Biochemist: The target is a stretch of human mucin-6 (MUC6), a component of stomach mucus.

Its sequence: GHCSLEGGSFVTTFDARPYRFHGTCTYILLQSPQLPEDGALMAVYDKSGVSHSETSLVAVVYLSRQDKIVISQDEVVTNNGEAKWLPYKTRNITVFRQTSTHLQMATSFGLELVVQLRPIFQAYVTVGPQFRGQTRGLCGNFNGDTTDDFTTSMGIAEGTASLFVDSWRAGNCPAALERETDPCS

The starting minibinder, 89 residues long: DTLREEATRLFEEAQKLMEEAERAFEAGNFEEAFRLAKEAGRLIEEAIREAYEAIKEEYDDPVTYLLLRYAEWLADIVEEFIERVEEEL

A model of the two together, with the target as the first chain:
């Protein structure tokens, strides 16, 4: 399964459903029981120009109970706040420079992340077949059906990207606390 | 103990109960599977409440949001499991 995060806040899900959104928050891209230690991939978006409505990817975060690996557009890789020289390795994760413009995070649990640093900061997520039907987040549910890829954090399939994306906010974003989720959902 | 630590403890306990419930179901012990799943559901609901309260009290960070999202997902799993068990009862 492949999920991509490309310039201008474009996303293509594991089921190949494309969408675009404009937001300035941290979002959960992928959560799955296949990721150890309650792990997740997250994406950080920020304003990308003079226009208030334009946003772009500025960092990708792998977060678990053990690690908080941040790959940012300034090309610095940190784990739990400490800058790391590449190649960097934990028991299950290796981060290395794939090319002069790309970094790769390879894992033993079937997750692979490739980050393009230049000319535009972009990310490409690959998951193995064991993730089929076992994902949630901005990358969708990987069940082969695009009609329910916009499943919110409350488990509701939406028809529009904006409601779906809003439900996956995580972090220092007032809209995440002001979510207009229906209490009865 | 912080609200986040309590929510984490409740979530982990619910995960263990669901593992036991699934084993009971596979062994054909459907009444035991039901009892364990209902208790797991109760713990998950409490974990979700504690996680929301933790976010509200200035623990507004990705760790707490991730805990909440995993707890919500486990709640869905528990509900589906209970429906399956009820068909066997």
């Amino acid at each position: 399964g492949h999920c991509s995060l490309e310039g201008g806040s474009f996303v293509t899900t594991f089921d190949a459903r494309p969408y675009r959104f404009h937001g300035t928050c941290t979002y959960i891209l992928l959560q799955s029981p296949q990721l150890p230690e309650d792990g997740a991939l997250m994406a950080v978006y920020d304003k990308s120009g003079v226009s208030h409505s334009e946003t772009s990817l500025v960092a990708v975060v792998y977060l678990s109970r053990q690690d908080k690996i941040v790959i940012s557009q300034d090309e610095v890789v940190t784990n739990n706040g400490e800058a790391k020289w590449l190649p960097y390795k934990t028991r299950n994760i290796t981060v290395f420079r794939q090319t002069s413009t790309h970094l790769q995070m390879a894992t033993s649990f079937g997750l692979e992340l490739v980050v393009q640093l230049r000319p535009i900061f972009q990310a490409y997520v690959t998951v193995g077949p064991q993730f089929r039907g076992q994902t949630r987040g901005l990358c969708g549910n990987f069940n082969g059906d695009t009609t329910d890829d916009f499943t919110t954090s409350m488990g509701i399939a939406e028809g529009t990207a904006s409601l779906f994306v809003d439900s996956w906010r995580a972090g220092n974003c007032p809209a995440a606390l002001e979510r207009e989720t229906d209490p009865c959902s | 103990d912080t609200l986040r630590e309590e929510a984490t403890r409740l979530f982990e306990e619910a995960q263990k109960l669901m593992e036991e419930a699934e084993r009971a179901f596979e062994a054909g012990n459907f009444e035991e599977a039901f009892r364990l799943a209902k208790e797991a559901g109760r713990l998950i609901e409490e974990a979700i409440r504690e996680a929301y309260e933790a976010i509200k009290e200035e623990y507004d960070d990705p760790v707490t949001y991730l805990l909440l999202r995993y707890a919500e997902w486990l709640a869905d799993i528990v509900e589906e499991f209970i429906e399956r068990v009820e068909e066997e009862l």

Where do they meet?

Structural biologist: Mostly on target loops, around a hydrophobic strand patch of Ile28, Ala40, Met42 and Leu63. The binder lays helix 3 across this surface, while helix 1 reaches target Arg65. Every structure here is computed rather than measured, as is every gain, loss or neutral effect. Each variant is compared with the template, the best design so far.

Biochemist: Is the E12N/L66Y variant a stronger binder?

Structural biologist: No, it's predicted to be far weaker. In the template, binder Glu12 forms a salt bridge with target Arg65, and binder Leu66 nestles against target Ala40, Met42 and Leu63. The variant has no reliable placement. Tyrosine may be too bulky and polar for that patch, but asparagine also removes a charge, so either could be responsible.

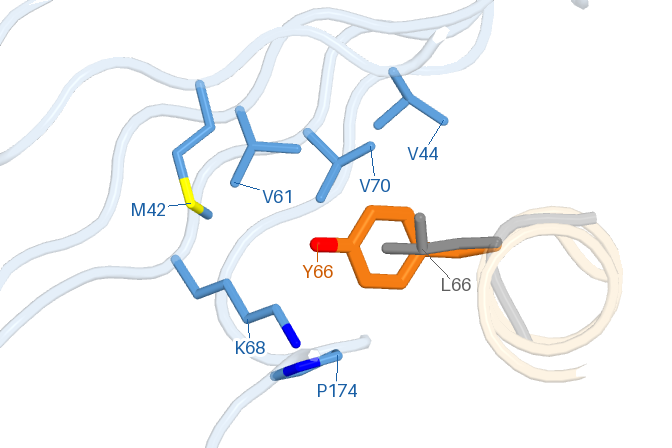
L66Y near target Met42, Val44 and Val61, with the template overlaid on the new pose, the old side chain gray, the new orange and target residues blue. The close-ups each come from a single predicted structure, whose polar contacts are dashed; a bond that most other predictions lack is treated as absent in the text.

Biochemist: What's the likely effect of Y70Q?

Structural biologist: Likely a large loss in binding. Binder Tyr70, on helix 3, lies against target Gln31, Ser32 and Asp38 and hydrogen-bonds to the backbone of Ser32 and Gly39. With glutamine, the binding mode becomes uncertain. Presumably its flexible amide cannot replace a ring that both covers the loop and positions a hydroxyl.

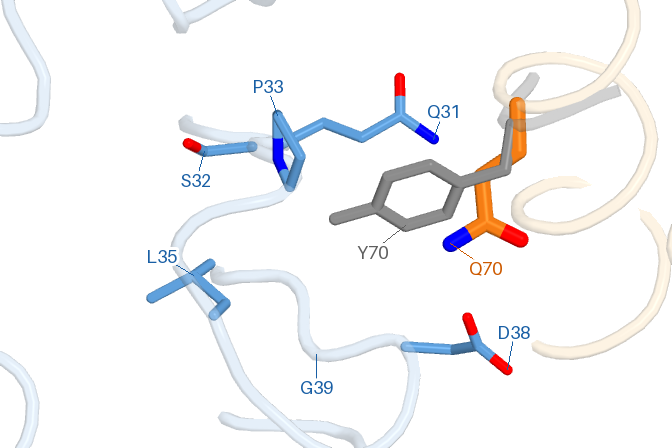
Y70Q with target Gln31, Ser32, Asp38 and Gly39.

Biochemist: Is E72L/W73Y better, worse or the same as the template?

Structural biologist: Far worse in the prediction, with no dependable pose. Binder Glu72 only grazes target Ser153 and Met154, but binder Trp73 spans two target loops, Gln31 to Pro33 and Gln134 to Arg136. Losing the broad indole is the likelier cause, though the mutations aren't separated.

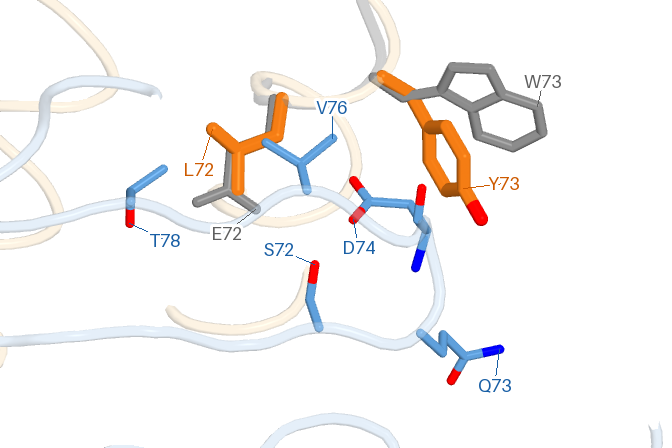
E72L/W73Y near target Ser72, Gln73 and Asp74, with the template overlaid on the new pose.

Biochemist: Does E12D/E58G bind more strongly?

Structural biologist: Yes, it's predicted to, and it becomes the template. The shorter binder Asp12 keeps the salt bridge to target Arg65, despite nearing the like charge of target Asp38. Binder loop position 58 makes no lasting contact either way, but nearby Asp60 gains a hydrogen bond to target Asn172. Glycine may let the loop adjust, although neither mutation can take sole credit.

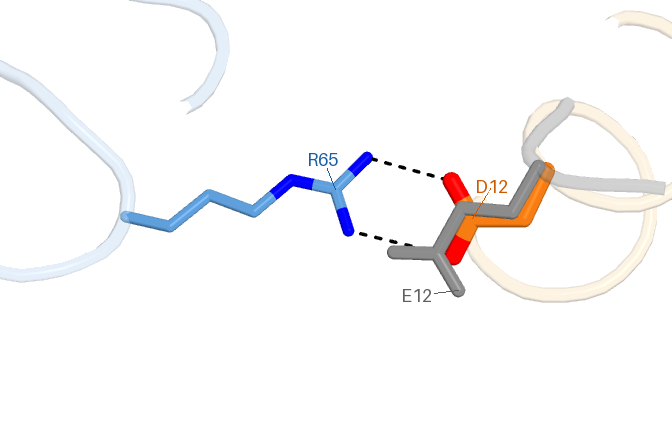
E12D with target Arg65.

Biochemist: What should we expect from E72W?

Structural biologist: Likely no real change, so the template stays. Binder Glu72 now rests on target Met154, whereas tryptophan finds no stable partner and the binder sits differently. That contact seems dispensable.

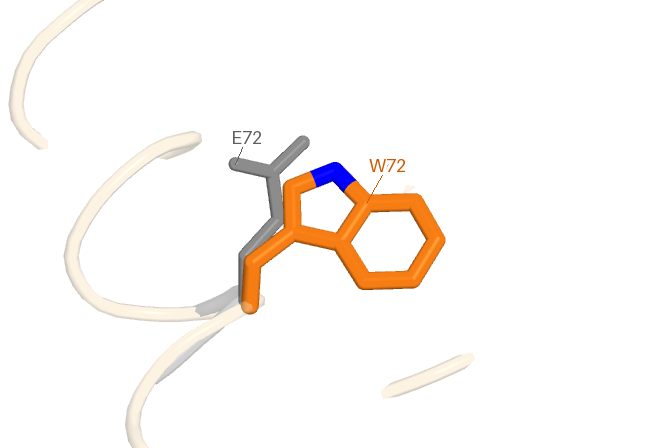
E72W, with the template overlaid on the new pose and no target residue near enough to draw.

Biochemist: How does D60N compare with the template?

Structural biologist: It's computed to be worse. Like aspartate, binder Asn60 touches target Asn172 and hydrogen-bonds to it, now backbone to backbone. Binder Tyr70 adds contact with target Gly39. The loop loses a negative charge, but these contacts don't explain the decline.

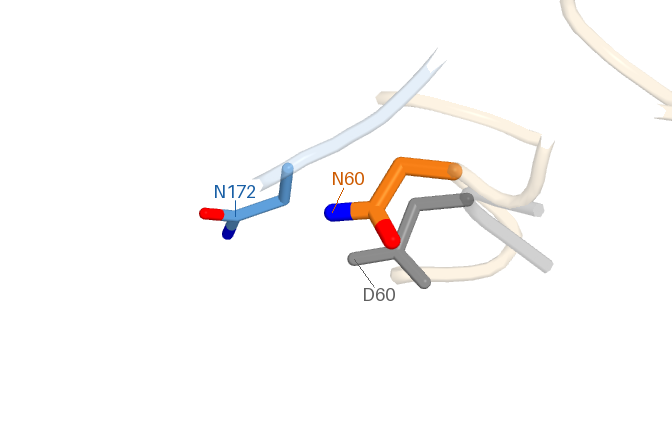
D60N with target Asn172.

Biochemist: Is Y59N a stronger binder?

Structural biologist: No, it's predicted to bind about as well, and isn't kept. Neither residue at this binder loop position steadily touches the target. The hydrogen bond from binder Asp60 to target Asn172 disappears, suggesting it matters little.

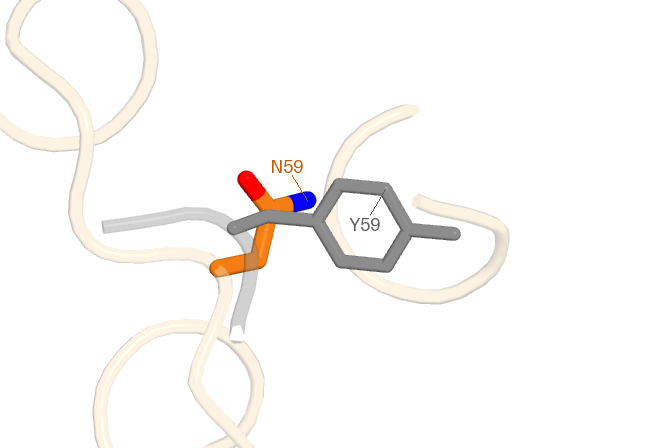
Y59N, with no target residue near enough to draw.

Biochemist: And the likely effect of Y59L?

Structural biologist: Likely a gain in binding, making this the template. Leucine has no steady target contact either. Binder Tyr65 gains a hydrogen bond to target Arg169, while binder Asp60 loses its bond to target Asn172. The benefit is probably indirect, perhaps through how the loop seats helix 3.

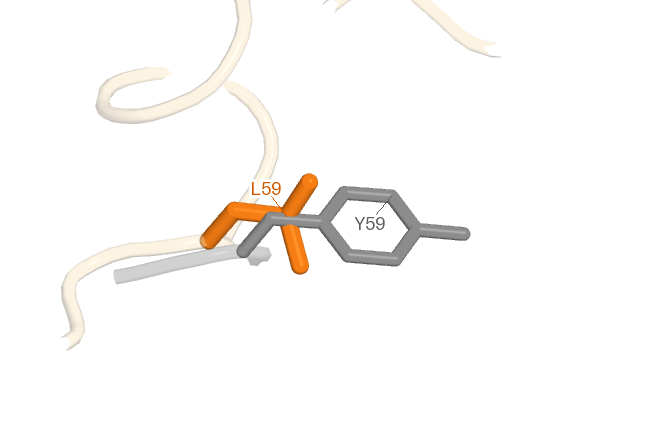
Y59L, with no target residue within drawing range.

Biochemist: Is T8S/V63Y better, worse or the same?

Structural biologist: Far worse, as modelled. Binder Thr8, on helix 1, only brushes target Arg65, while serine hydrogen-bonds to it. Binder Tyr63 keeps valine's contact with target Leu63 and reaches target Lys68. Binder Arg69 and Glu72 gain contacts too, but binder Leu66 leaves target Leu63, and binder Tyr65 loses its bond to target Arg169. The larger ring may disturb the hydrophobic packing, though its effect isn't isolated.

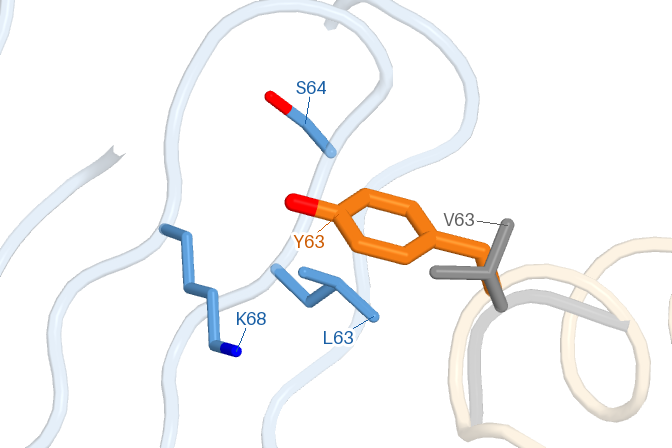
V63Y with target Leu63, Ser64 and Lys68.

Biochemist: Does F11D/Y70H strengthen binding?

Structural biologist: No, predicted binding is far weaker, with no trustworthy pose. Histidine probably cannot reproduce the reach of binder Tyr70 to the backbone of target Ser32 and Gly39. Binder Phe11 only skims target Asp38 and Arg65, but aspartate there could repel Asp38 or unsettle helix 1.

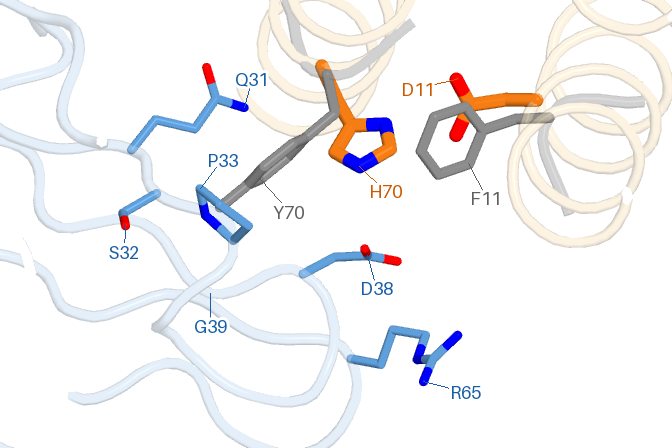
F11D/Y70H with target Ser32, Asp38, Gly39 and Arg65.

Biochemist: What's Q15R likely to do?

Structural biologist: Likely give a slight gain, and it joins the template. Binder Gln15, on helix 1, hardly reaches target Asp38, whereas arginine forms a salt bridge with it. Repulsion from nearby target Arg65 may limit the benefit.

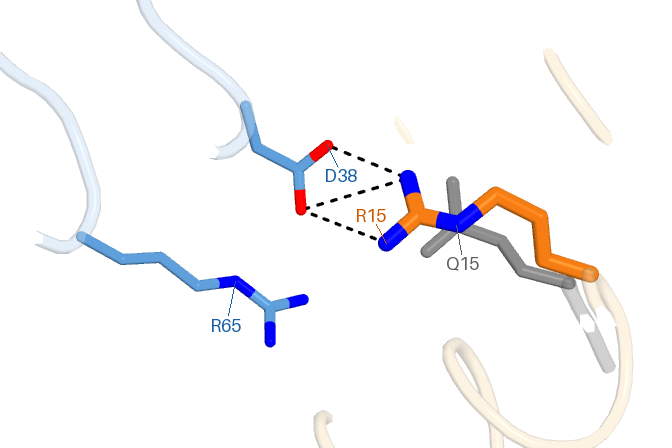
Q15R with target Asp38 and Arg65.

Biochemist: Where does P62W/Y65V stand against the template?

Structural biologist: It's predicted to be worse. Binder Pro62, early in helix 3, touches target Met42. Tryptophan adds target Thr26, Val61, Lys68 and Ala170, hydrogen-bonding to Thr26. Binder Val65 keeps tyrosine's contact with target Ala170 but loses Gly171, which binder Asp60 now touches. Losing proline's rigidity or tyrosine's ring may outweigh the added surface.

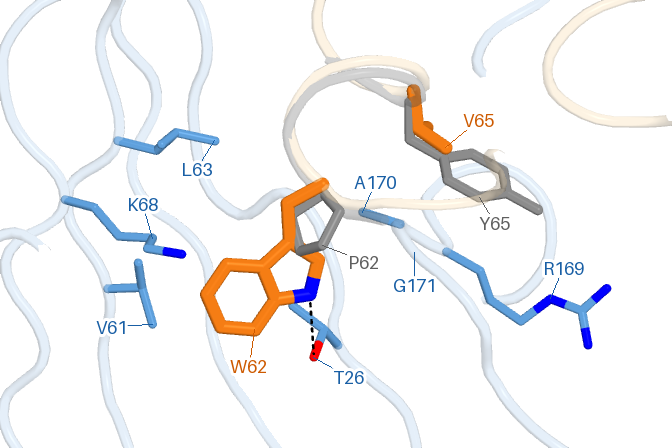
P62W/Y65V with target Thr26, Val61, Lys68, Ala170 and Gly171.

Biochemist: Is Y65S/E72A a stronger binder?

Structural biologist: No, it's expected to be far weaker, and its placement is unresolved. The mutations remove the binder side chains covering target Ala170, Gly171 and Met154. Since position 72 tolerates tryptophan, I suspect the loss of Tyr65, but alanine could contribute.

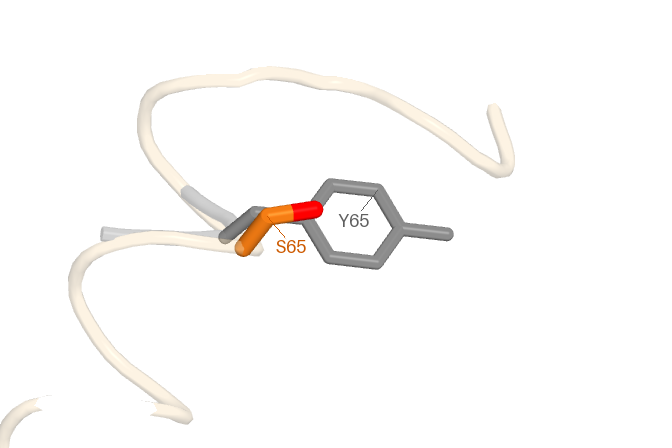
Y65S, with the template overlaid on the new pose and no target residue near enough to draw.

Biochemist: What's the likely effect of P62I?

Structural biologist: Probably a loss in predicted binding, though that's uncertain, and the template stays. Isoleucine keeps proline's contact with target Met42 and adds target Thr26, Leu63 and Lys68. Extra contacts don't explain a loss; proline may simply shape the start of the helix better.

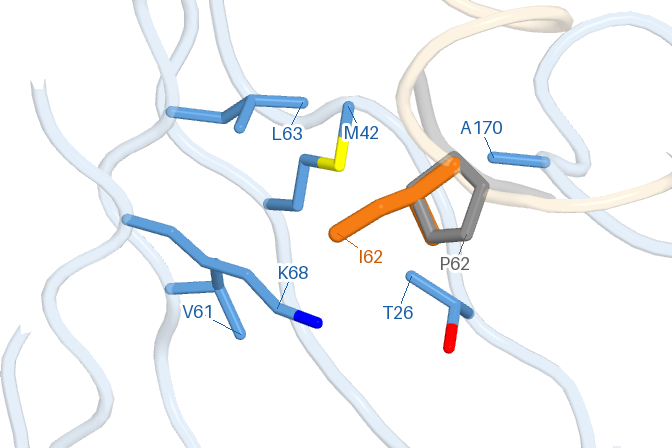
P62I with target Thr26, Met42, Leu63 and Lys68.

Biochemist: Which design is best overall?

Structural biologist: E12D/Q15R/E58G/Y59L, predicted to bind far better than the start.

Its sequence: DTLREEATRLFDEARKLMEEAERAFEAGNFEEAFRLAKEAGRLIEEAIREAYEAIKEGLDDPVTYLLLRYAEWLADIVEEFIERVEEEL

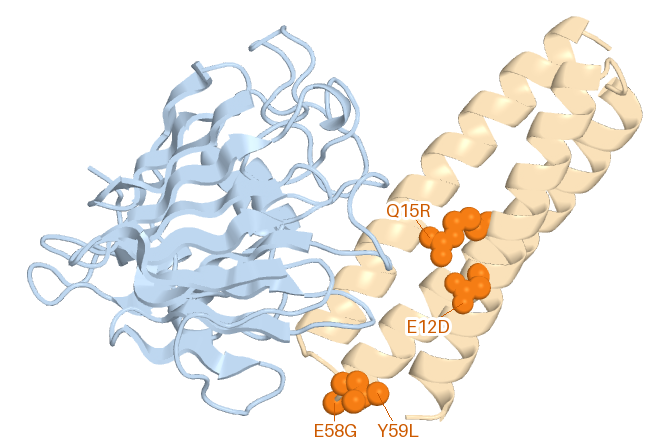
The final complex, target pale blue and binder pale orange, with side chains that differ from the start as orange spheres.

Biochemist: So what does this target want from a binder?

Structural biologist: The predictions favor preserving the binding face of helix 3. Compact, nonpolar Pro62, Val63 and Leu66 cover the target's hydrophobic patch, while aromatic Tyr65, Tyr70 and Trp73 lie against its loops. Of those three rings, only Tyr70 is tested alone. Binder Arg69 contacts target Ile28, Ser153 and Trp168 and hydrogen-bonds to the backbone of Ser167 and Arg169, and binder Asp76 pairs with target Arg136, though neither binder residue is varied.

Around that face, they favor binder Asp12 and Arg15 opposite target Arg65 and Asp38, and a binder loop with Gly58, Leu59 and Asp60, with Asp12 and Gly58 supported only as a pair. They disfavor shrinking the aromatics or putting bulkier residues at binder positions 62, 63 and 66, even where that adds contacts, although most of this evidence comes from paired mutations.